Antibody mutations at the surface of CcdA

A tryptophan on a beta strand marks this site on the bacterial cytochrome c biogenesis protein CcdA. It shares the surface with a phenylalanine, a tyrosine and several glutamates, and the site extends onto neighbouring helices. The binder is an antibody Fv. Every structure and outcome here comes from comparing computed models, and none is measured.

Target sequence: MSKIIVIFVTASSLDEARKIGQTLVEEGLVACCNIVQMVESIFKWQGKLNIEREVLMIFKTREEKFDTVEKRIKQLHSYEVPEIIAIPITQGSKSYLDWVVNQVTA

Starting design: VH: EVQLVQSGAEVKKPGASVKVSCKASGYTSIGFYIHWVRQAPGQGLEWIGGINALTGTAYYRRKFQGRVTMTADTSTSTVYMELSSLRSEDTAVYYCARVRKPFRGPYRYFDYWGQGTLVTVSS VL: DVQVTQSPSSLSASVGDRVTITCRSSQSLTDIYGNNYLSWYLHKPGKAPQLLIYDTSNRASGVPDRFSGSGSGTDFTLTISSLQPEDFATYYCLQTLENLATFGQGTKVEIK

A model of the two together, with the target as the first chain:
């Protein structure tokens, strides 16, 4: 039974997030991409506190696709070190999860 | 490391067009923003515009609207700037420049520069 | 369009002098989070411009600590605490608010 994951990715702009999301769906690497058009990111970088507006992408795909998805996102992403993290889906409606599996290429 | 390599010097007549290229290397998997800046003889630096090479979206200084077009070819990591209806005051060194984004944040400055392309407009 | 004006247009100084250059913007370059969209560049003839200061006060990699920047809102300053022979150049501020940019007219720092 294939495990399904949620992948979170942040980007600097809505246009970038749309392009990345569309590309990954079209290529069959992910089943879908939800875009949260604005998040505030709070973090330290080079010793300074930063606050920045970003866009959050939420992907659903098979666990075994993570490495391929990560590589593809790094090719498209404007950050040299983008946030790309995953969590497993422990529960979900069967019909939806079956759909996810069917959208992702083997 | 990232390098920006521009096309060679051009000599053009008034009324002609010039197309300058800027090829990025190093991280071919990186979406990037390329900006164009020029310096005419005896003048300061002048920003012309910029393009997001991933999305193809371009922004131009109002002074150049209608005369400048920026395009990108992601398969070759190359950005182009075309300036039309050339005048003698368009004689300048044209630079491409890129914002390096090593991490998330509001980093909006030109960290990497091309070597410059001399465009001469003369009768 | 956002306008930026540098002062002075030129100055003469000796090695060891403290040099101050100001940049004034027609509108605030500070966002609601306190980020400042102002950077400083050094330019010598025959070379590409070189980033000195980003985010108003952060030195770029390899820039000596004699260079410092400050300011917010519409008024910004570049300071060279002890001028060195290699510092004779033209200095530019750059605003990058939104998806547009504007250079100041430049400040030429010459040997006295």
């Amino acid at each position: 039974m294939s495990k399904i994951i949620v992948i979170f990715v942040t980007a600097s702009s809505l246009d970038e997030a749309r392009k990345i999301g569309q590309t990954l769906v079209e290529e069959g690497l992910v089943a879908c991409c939800n875009i949260v058009q604005m998040v505030e990111s709070i973090f330290k970088w080079q010793g300074k506190l930063n606050i920045e507006r970003e866009v959050l992408m939420i992907f659903k795909t098979r666990e075994e696709k993570f490495d391929t998805v990560e590589k593809r996102i790094k090719q498209l992403h404007s950050y040299e070190v983008p946030e790309i993290i995953a969590i497993p889906i422990t529960q979900g409606s069967k019909s939806y999860l079956d759909w996810v599996v069917n959208q992702v290429t083997a | 490391e990232v390098q920006l390599v521009q096309s060679g010097a051009e000599v053009k007549k008034p009324g002609a067009s010039v197309k300058v290229s800027c090829k990025a290397s190093g991280y071919t998997s990186i979406g990037f923003y390329i900006h164009w800046v020029r310096q005419a003889p005896g003048q300061g630096l002048e920003w012309i515009g910029g393009i997001n090479a991933l999305t193809g979206t371009a922004y131009y200084r109002r002074k150049f609207q209608g005369r400048v077009t920026m395009t990108a070819d992601t398969s070759t990591s190359t950005v182009y700037m075309e300036l039309s209806s050339l005048r003698s005051e368009d004689t300048a060194v044209y630079y491409c420049a890129r914002v390096r984004k090593p991490f998330r944040g509001p980093y909006r400055y030109f960290d990497y520069w091309g070597q410059g392309t001399l465009v001469t407009v003369s009768s | 369009d956002v306008q930026v004006t540098q002062s002075p247009s030129s100055l003469s100084a000796s090695v060891g002098d403290r040099v101050t250059i100001t940049c004034r913007s027609s509108q605030s370059l500070t966002d609601i989070y306190g980020n400042n969209y102002l950077s400083w560049y050094l330019h010598k003839p025959g070379k590409a411009p070189q980033l000195l200061i980003y985010d108003t006060s952060n030195r770029a990699s390899g820039v000596p600590d004699r260079f410092s920047g400050s300011g917010s809102g519409t008024d910004f300053t570049l300071t060279i605490s002890s001028l060195q022979p290699e510092d004779f150049a033209t200095y530019y501020c750059l605003q990058t608010l939104e998806n547009l940019a504007t250079f100041g007219q430049g400040t030429k720092v010459e040997i006295k």

Numbering runs sequentially along each chain, without an antibody scheme. Binder residues are labelled heavy or light, and each candidate is built on the baseline, the best design so far.

Modelling light Tyr33Phe suggests poorer binding to the target. This CDR-L1 tyrosine lies against target Glu40, Ile51 and Arg53 and hydrogen bonds to both charged residues. Phenylalanine keeps the ring but lacks the hydroxyl, so those bonds are the likely loss, although the mutant cannot be placed reliably enough to check.

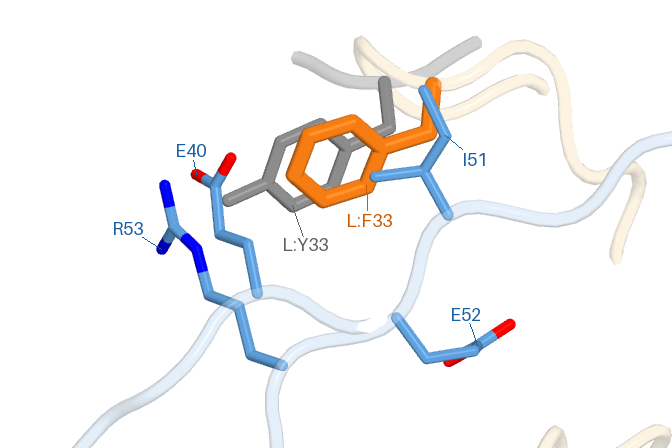
Light Tyr33Phe is shown with the old side chain in gray, the new one in orange, and target Glu40, Ile51, Glu52 and Arg53 in blue. Throughout, dashed lines are the polar contacts of just the one model drawn; the text counts only contacts that most of the models share.

The binder is changed by heavy Ser29Asp, and the predicted result is impaired binding. The CDR-H1 serine rests on target Gln75, whereas aspartate only grazes that residue and Lys74. Farther off, heavy Arg100 loses its salt bridge to target Glu80, and heavy Pro102 leaves target Trp45. A carboxylate seems to sit poorly at this helix end.

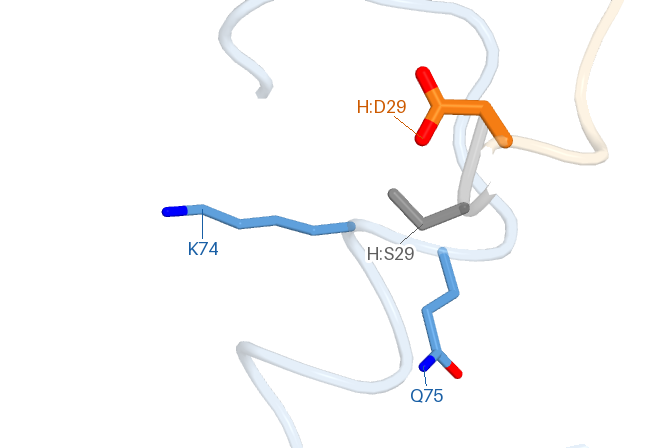
Heavy Ser29Asp is shown beside target Lys74 and Gln75.

Should heavy Arg104Lys be made, recognition of the target is expected to improve. In CDR-H3, both side chains lie along target Phe43, Glu54 and Tyr79 and form salt bridges with Glu54 and Glu83. Lysine also packs against Glu83, perhaps because its compact tip fits easily between the acids, and heavy Thr57 gains a hydrogen bond to target Asp15. This candidate becomes the baseline.

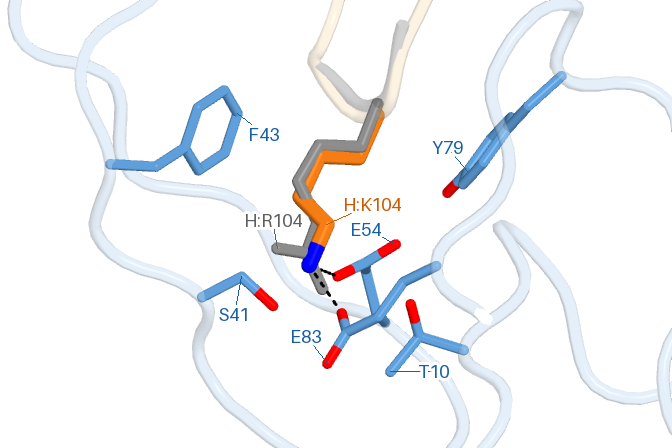
Heavy Arg104Lys is shown among target Phe43, Glu54, Tyr79 and Glu83.

Once heavy Pro106Ser is introduced, the antibody is predicted to bind more tightly. The CDR-H3 proline simply leans on target Glu52, while serine makes a backbone hydrogen bond to it, plausibly through the amide hydrogen that proline lacks. The gain comes despite lost contacts from heavy Arg98, heavy Tyr107 and light Tyr54 to target Glu80, Trp45 and Gln46, respectively. Heavy Ser106 joins Lys104 in the baseline.

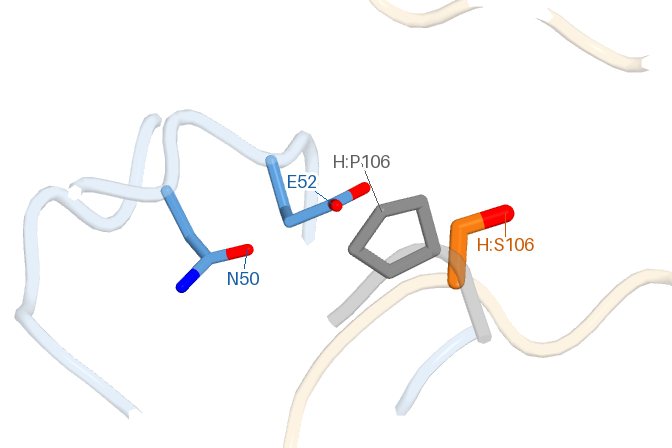
Heavy Pro106Ser is shown near target Asn50 and Glu52.

Assessing heavy Ser29Leu with heavy Phe103Tyr gives a prediction of much poorer binding. In the baseline, the serine hydrogen bonds to the backbone of target Gln75 and His77, and the CDR-H3 phenylalanine nestles against target Phe43, Trp45 and Val81. A leucine side chain cannot make those bonds, and tyrosine brings a hydroxyl to a nonpolar patch. Either could be responsible, and the pair yields no trustworthy structure.

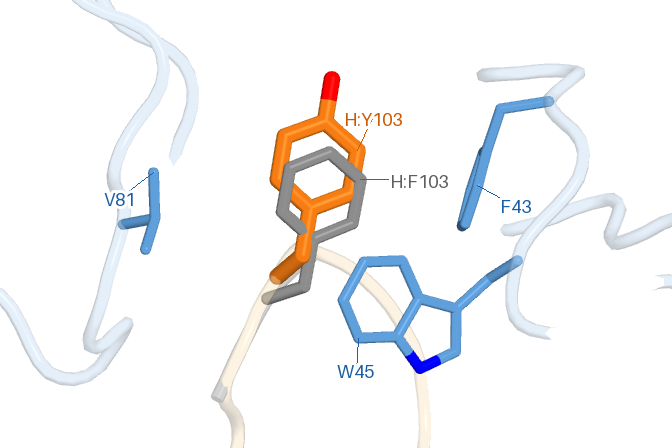
Heavy Phe103Tyr is shown with target Phe43, Trp45 and Val81.

The baseline is changed by heavy Lys104Leu, and what follows is a large predicted loss of binding. Lysine offers an aliphatic stem to target Phe43 and Tyr79 and a positive charge to Glu54 and Glu83. Leucine supplies only the hydrocarbon, which probably leaves the acids without a partner, though the model settles on no dependable arrangement.

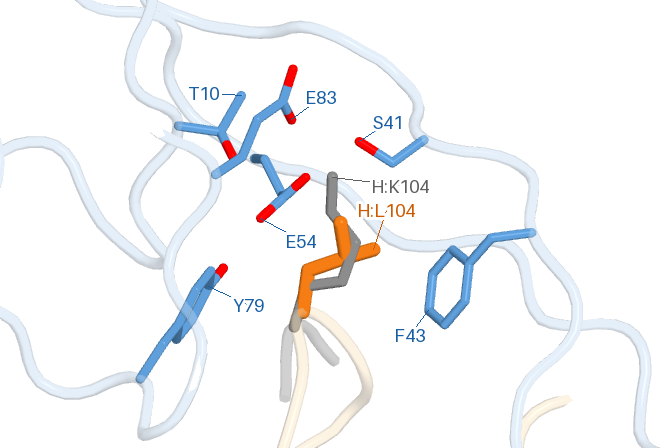
Heavy Lys104Leu is shown among target Phe43, Glu54, Tyr79 and Glu83.

Should light Tyr37Phe be made, predicted recognition stays about the same. The CDR-L1 tyrosine only brushes target Glu52, and phenylalanine holds no lasting contact, so the hydroxyl appears dispensable. Elsewhere the heavy chain gains contacts with target Ser12, Ser78 and Tyr79 while heavy Pro102 slips off target Trp45. The mutation is not kept.

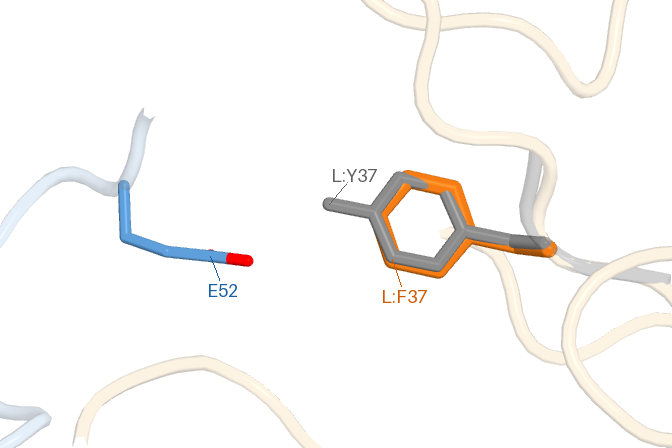
Light Tyr37Phe is shown beside target Glu52.

Once heavy Arg100Lys is in place, the modelled antibody binds more loosely. This CDR-H3 arginine both packs against target Glu80 and forms a salt bridge with it. Lysine keeps only the packing, and a new backbone hydrogen bond from heavy Gly105 to target Tyr79 does not compensate. Arginine's reach and broad guanidinium group seem to matter here, beyond its charge.

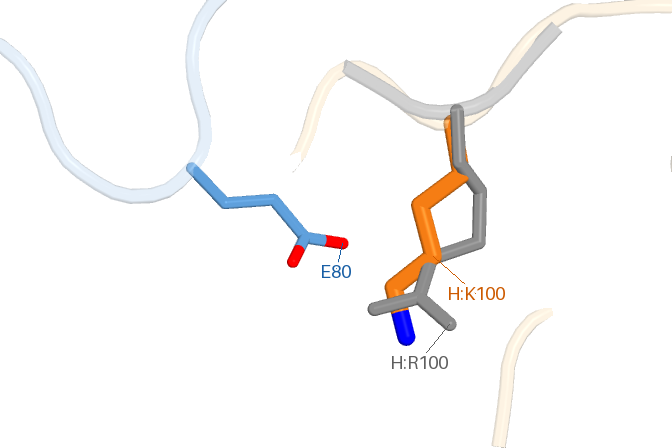
Heavy Arg100Lys is shown beside target Glu80.

Modelling heavy Lys104Gly with light Tyr33Phe suggests far poorer binding. Glycine removes the whole side chain that pairs with target Glu54 and Glu83, while phenylalanine removes the hydroxyl facing target Glu40 and Arg53. The resulting complex is too uncertain to read. The drop exceeds that seen earlier for the light mutation alone, which suggests that losing the lysine adds to the cost.

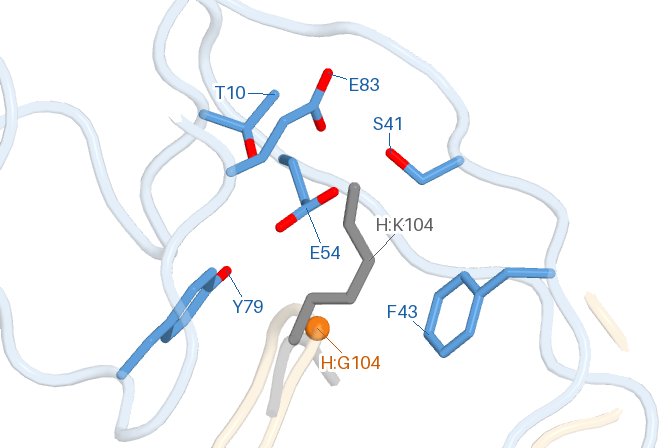
Heavy Lys104Gly is shown among target Phe43, Glu54, Tyr79 and Glu83.

The binder receives heavy Gly105Asp and light Tyr54Phe, and the computed effect is weaker binding. The CDR-H3 glycine skims target Phe43, Glu52 and Tyr79, and aspartate merely skims Trp45 and Tyr79. The light framework position loses its faint touch on target Gln46. Among other shifts, heavy Ser106 loses its backbone bond to target Glu52. An added acid may unsettle the loop on this acidic surface, but the two mutations are not separated.

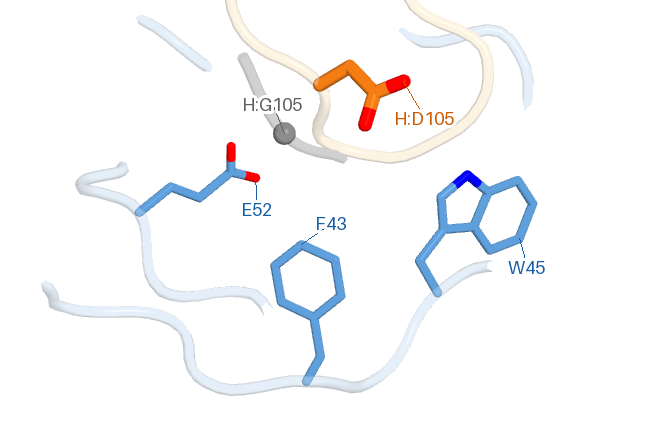
Heavy Gly105Asp is shown with target Phe43, Trp45 and Glu52.

Should light Ile32Val be made, recognition is expected to continue essentially unaltered. Either side chain in CDR-L1 makes only glancing contact with target Arg53, so trimming a carbon probably removes little. Heavy Gly105 picks up its backbone bond to target Tyr79 without evident benefit, and the baseline stands.

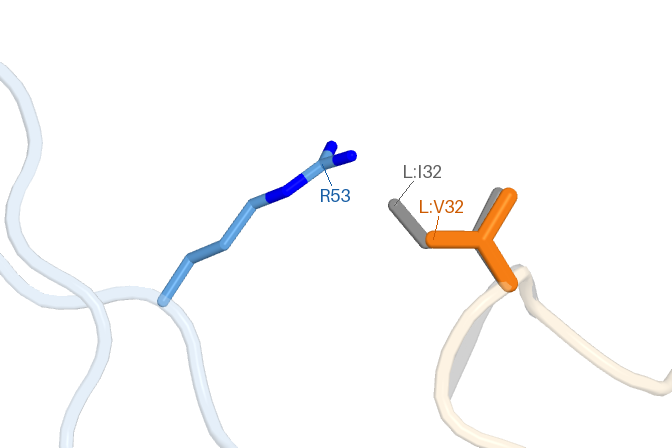
Light Ile32Val is shown beside target Arg53.

Once heavy Asn52Gln and heavy Lys104Arg are introduced together, the antibody is predicted to bind more tightly. The CDR-H2 asparagine has no stable partner, but glutamine, one methylene longer, hydrogen bonds to target Glu16. Arginine keeps the packing and both salt bridges of lysine and adds a hydrogen bond to target Ser41. Heavy Ser106 and Tyr107 gain hydrogen bonds to target Glu52 and Trp45, respectively, although heavy Pro102 leaves that tryptophan. Lysine's earlier advantage makes glutamine a tempting explanation, but it is never tested alone. Both mutations enter the baseline.

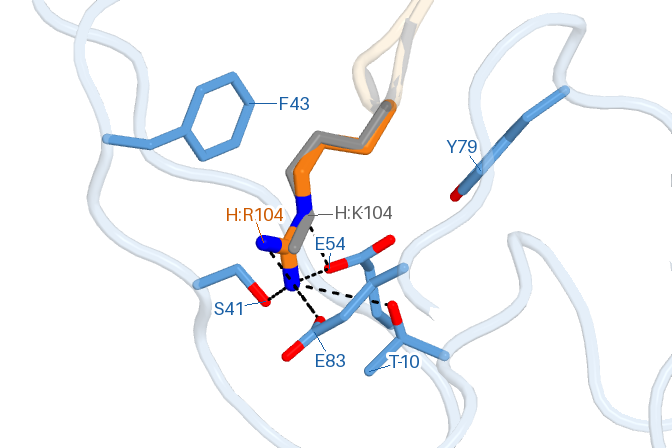
Heavy Lys104Arg is shown among target Ser41, Phe43, Glu54, Tyr79 and Glu83.

Modelling heavy Gly31Leu points to much poorer binding. The CDR-H1 glycine sits lightly against the target from Gln75 to Ser78, and leucine finds no lasting contact there. Its neighbours suffer too: heavy Ser29 loses its packing on target Gln75 and its bond to His77, and heavy Ile30 loses its backbone bond to target Gln75. The added bulk apparently pushes the loop away.

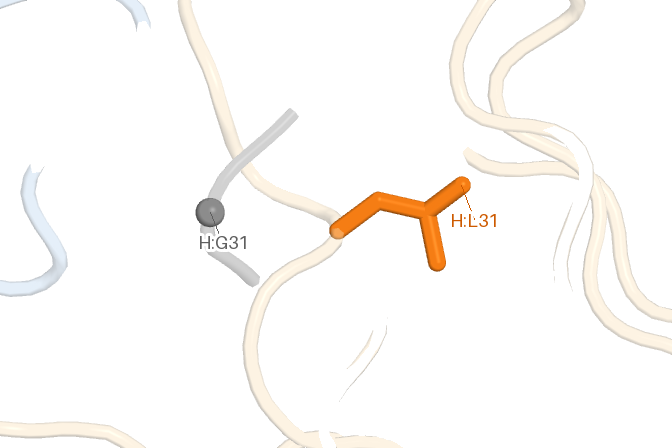
Heavy Gly31Leu is shown with the old binder laid onto the new pose and no target residue near enough to draw.

The binder is changed by heavy Leu54Trp and light Tyr33Gln, and predicted binding is severely impaired. In CDR-H2, tryptophan keeps leucine's contacts with target Lys19 and Leu76, adding Ile20 and a bond to the Leu76 backbone, while heavy Thr55 comes off target Asp15. Glutamine still bonds to target Glu40 and touches Ile51, but gives up Arg53 and the packing on Glu40. Losing the tyrosine is a plausible cause, though the tryptophan may also contribute.

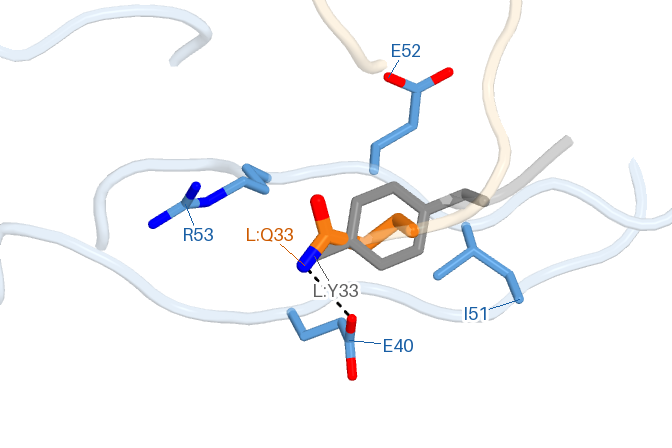
Light Tyr33Gln is shown with target Glu40, Ile51, Glu52 and Arg53.

Should heavy Arg100Tyr and light Tyr37Met be made, recognition is expected to deteriorate sharply. The new tyrosine hardly reaches target Glu80 and cannot replace the salt bridge, and methionine loses a marginal contact with target Glu52. Heavy Tyr107 also loses its bond to target Trp45, while bonds form to target Ser12 and Gln46. The missing salt bridge fits the result for heavy Arg100Lys, but a cost from methionine cannot be excluded.

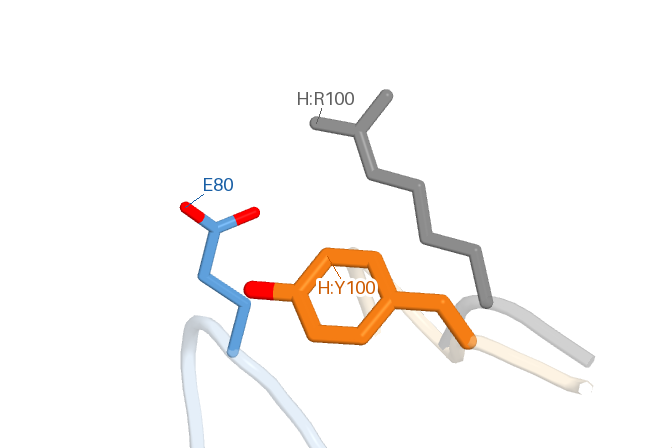
Heavy Arg100Tyr is shown beside target Glu80.

Once heavy Arg104Leu is in place, the modelled antibody binds far more loosely. Leucine still lies against target Phe43, Glu54 and Tyr79, but the salt bridges to Glu54 and Glu83 and the bond to Ser41 disappear. Heavy Gln52 also releases target Glu16. Since the packing survives, the charged tip appears to be what this pocket needs.

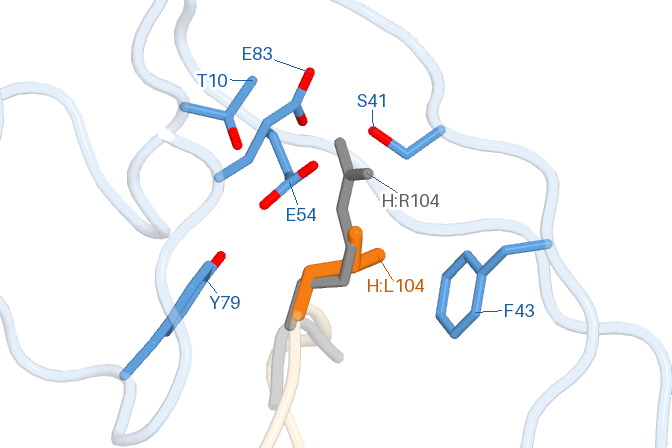
Heavy Arg104Leu is shown among target Ser41, Phe43, Glu54, Tyr79 and Glu83.

The best candidate overall differs from the start by heavy Asn52Gln and Pro106Ser, with heavy position 104 back at arginine. It is predicted to bind far better than the starting design, and its interface is modelled with confidence.

Final design: VH: EVQLVQSGAEVKKPGASVKVSCKASGYTSIGFYIHWVRQAPGQGLEWIGGIQALTGTAYYRRKFQGRVTMTADTSTSTVYMELSSLRSEDTAVYYCARVRKPFRGSYRYFDYWGQGTLVTVSS VL: DVQVTQSPSSLSASVGDRVTITCRSSQSLTDIYGNNYLSWYLHKPGKAPQLLIYDTSNRASGVPDRFSGSGSGTDFTLTISSLQPEDFATYYCLQTLENLATFGQGTKVEIK

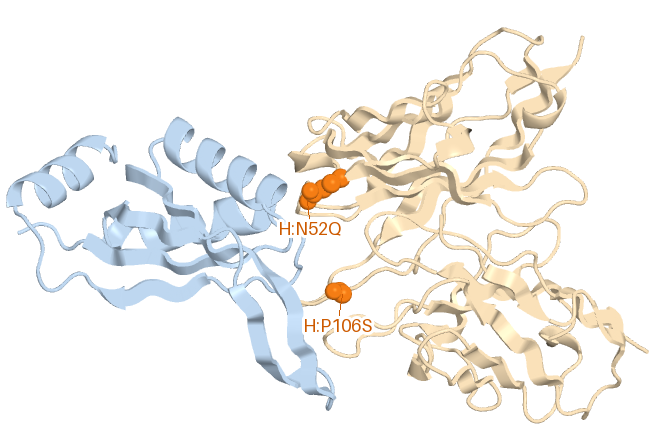
The whole final complex is shown with the target in pale blue, the binder in pale orange, and the side chains that differ from the start as orange spheres.

The predictions favor a binder whose CDR-H3 meets the target's acids with long, basic side chains. Heavy position 104 needs lysine or arginine for target Glu54 and Glu83; lysine does better in the direct comparison, while arginine serves in the best design. Heavy position 100 prefers arginine for target Glu80. Heavy Phe103 covers the nonpolar patch around target Trp45, and heavy position 106 does better with serine than proline opposite target Glu52.

Around that core, the models favor light Tyr33 with its hydroxyl toward target Glu40 and Arg53, and small, uncharged heavy Ser29 and Gly31, which seem to let CDR-H1 reach the target backbone. Heavy Gln52 adds a link to target Glu16, though its support, like that for heavy Phe103, comes only from paired mutations. Conservative changes at light positions 32 and 37 make little predicted difference. The changes to avoid are removing the charge at heavy 104, replacing heavy Arg100 or light Tyr33, and putting bulk at heavy 31 or an acid at heavy 29.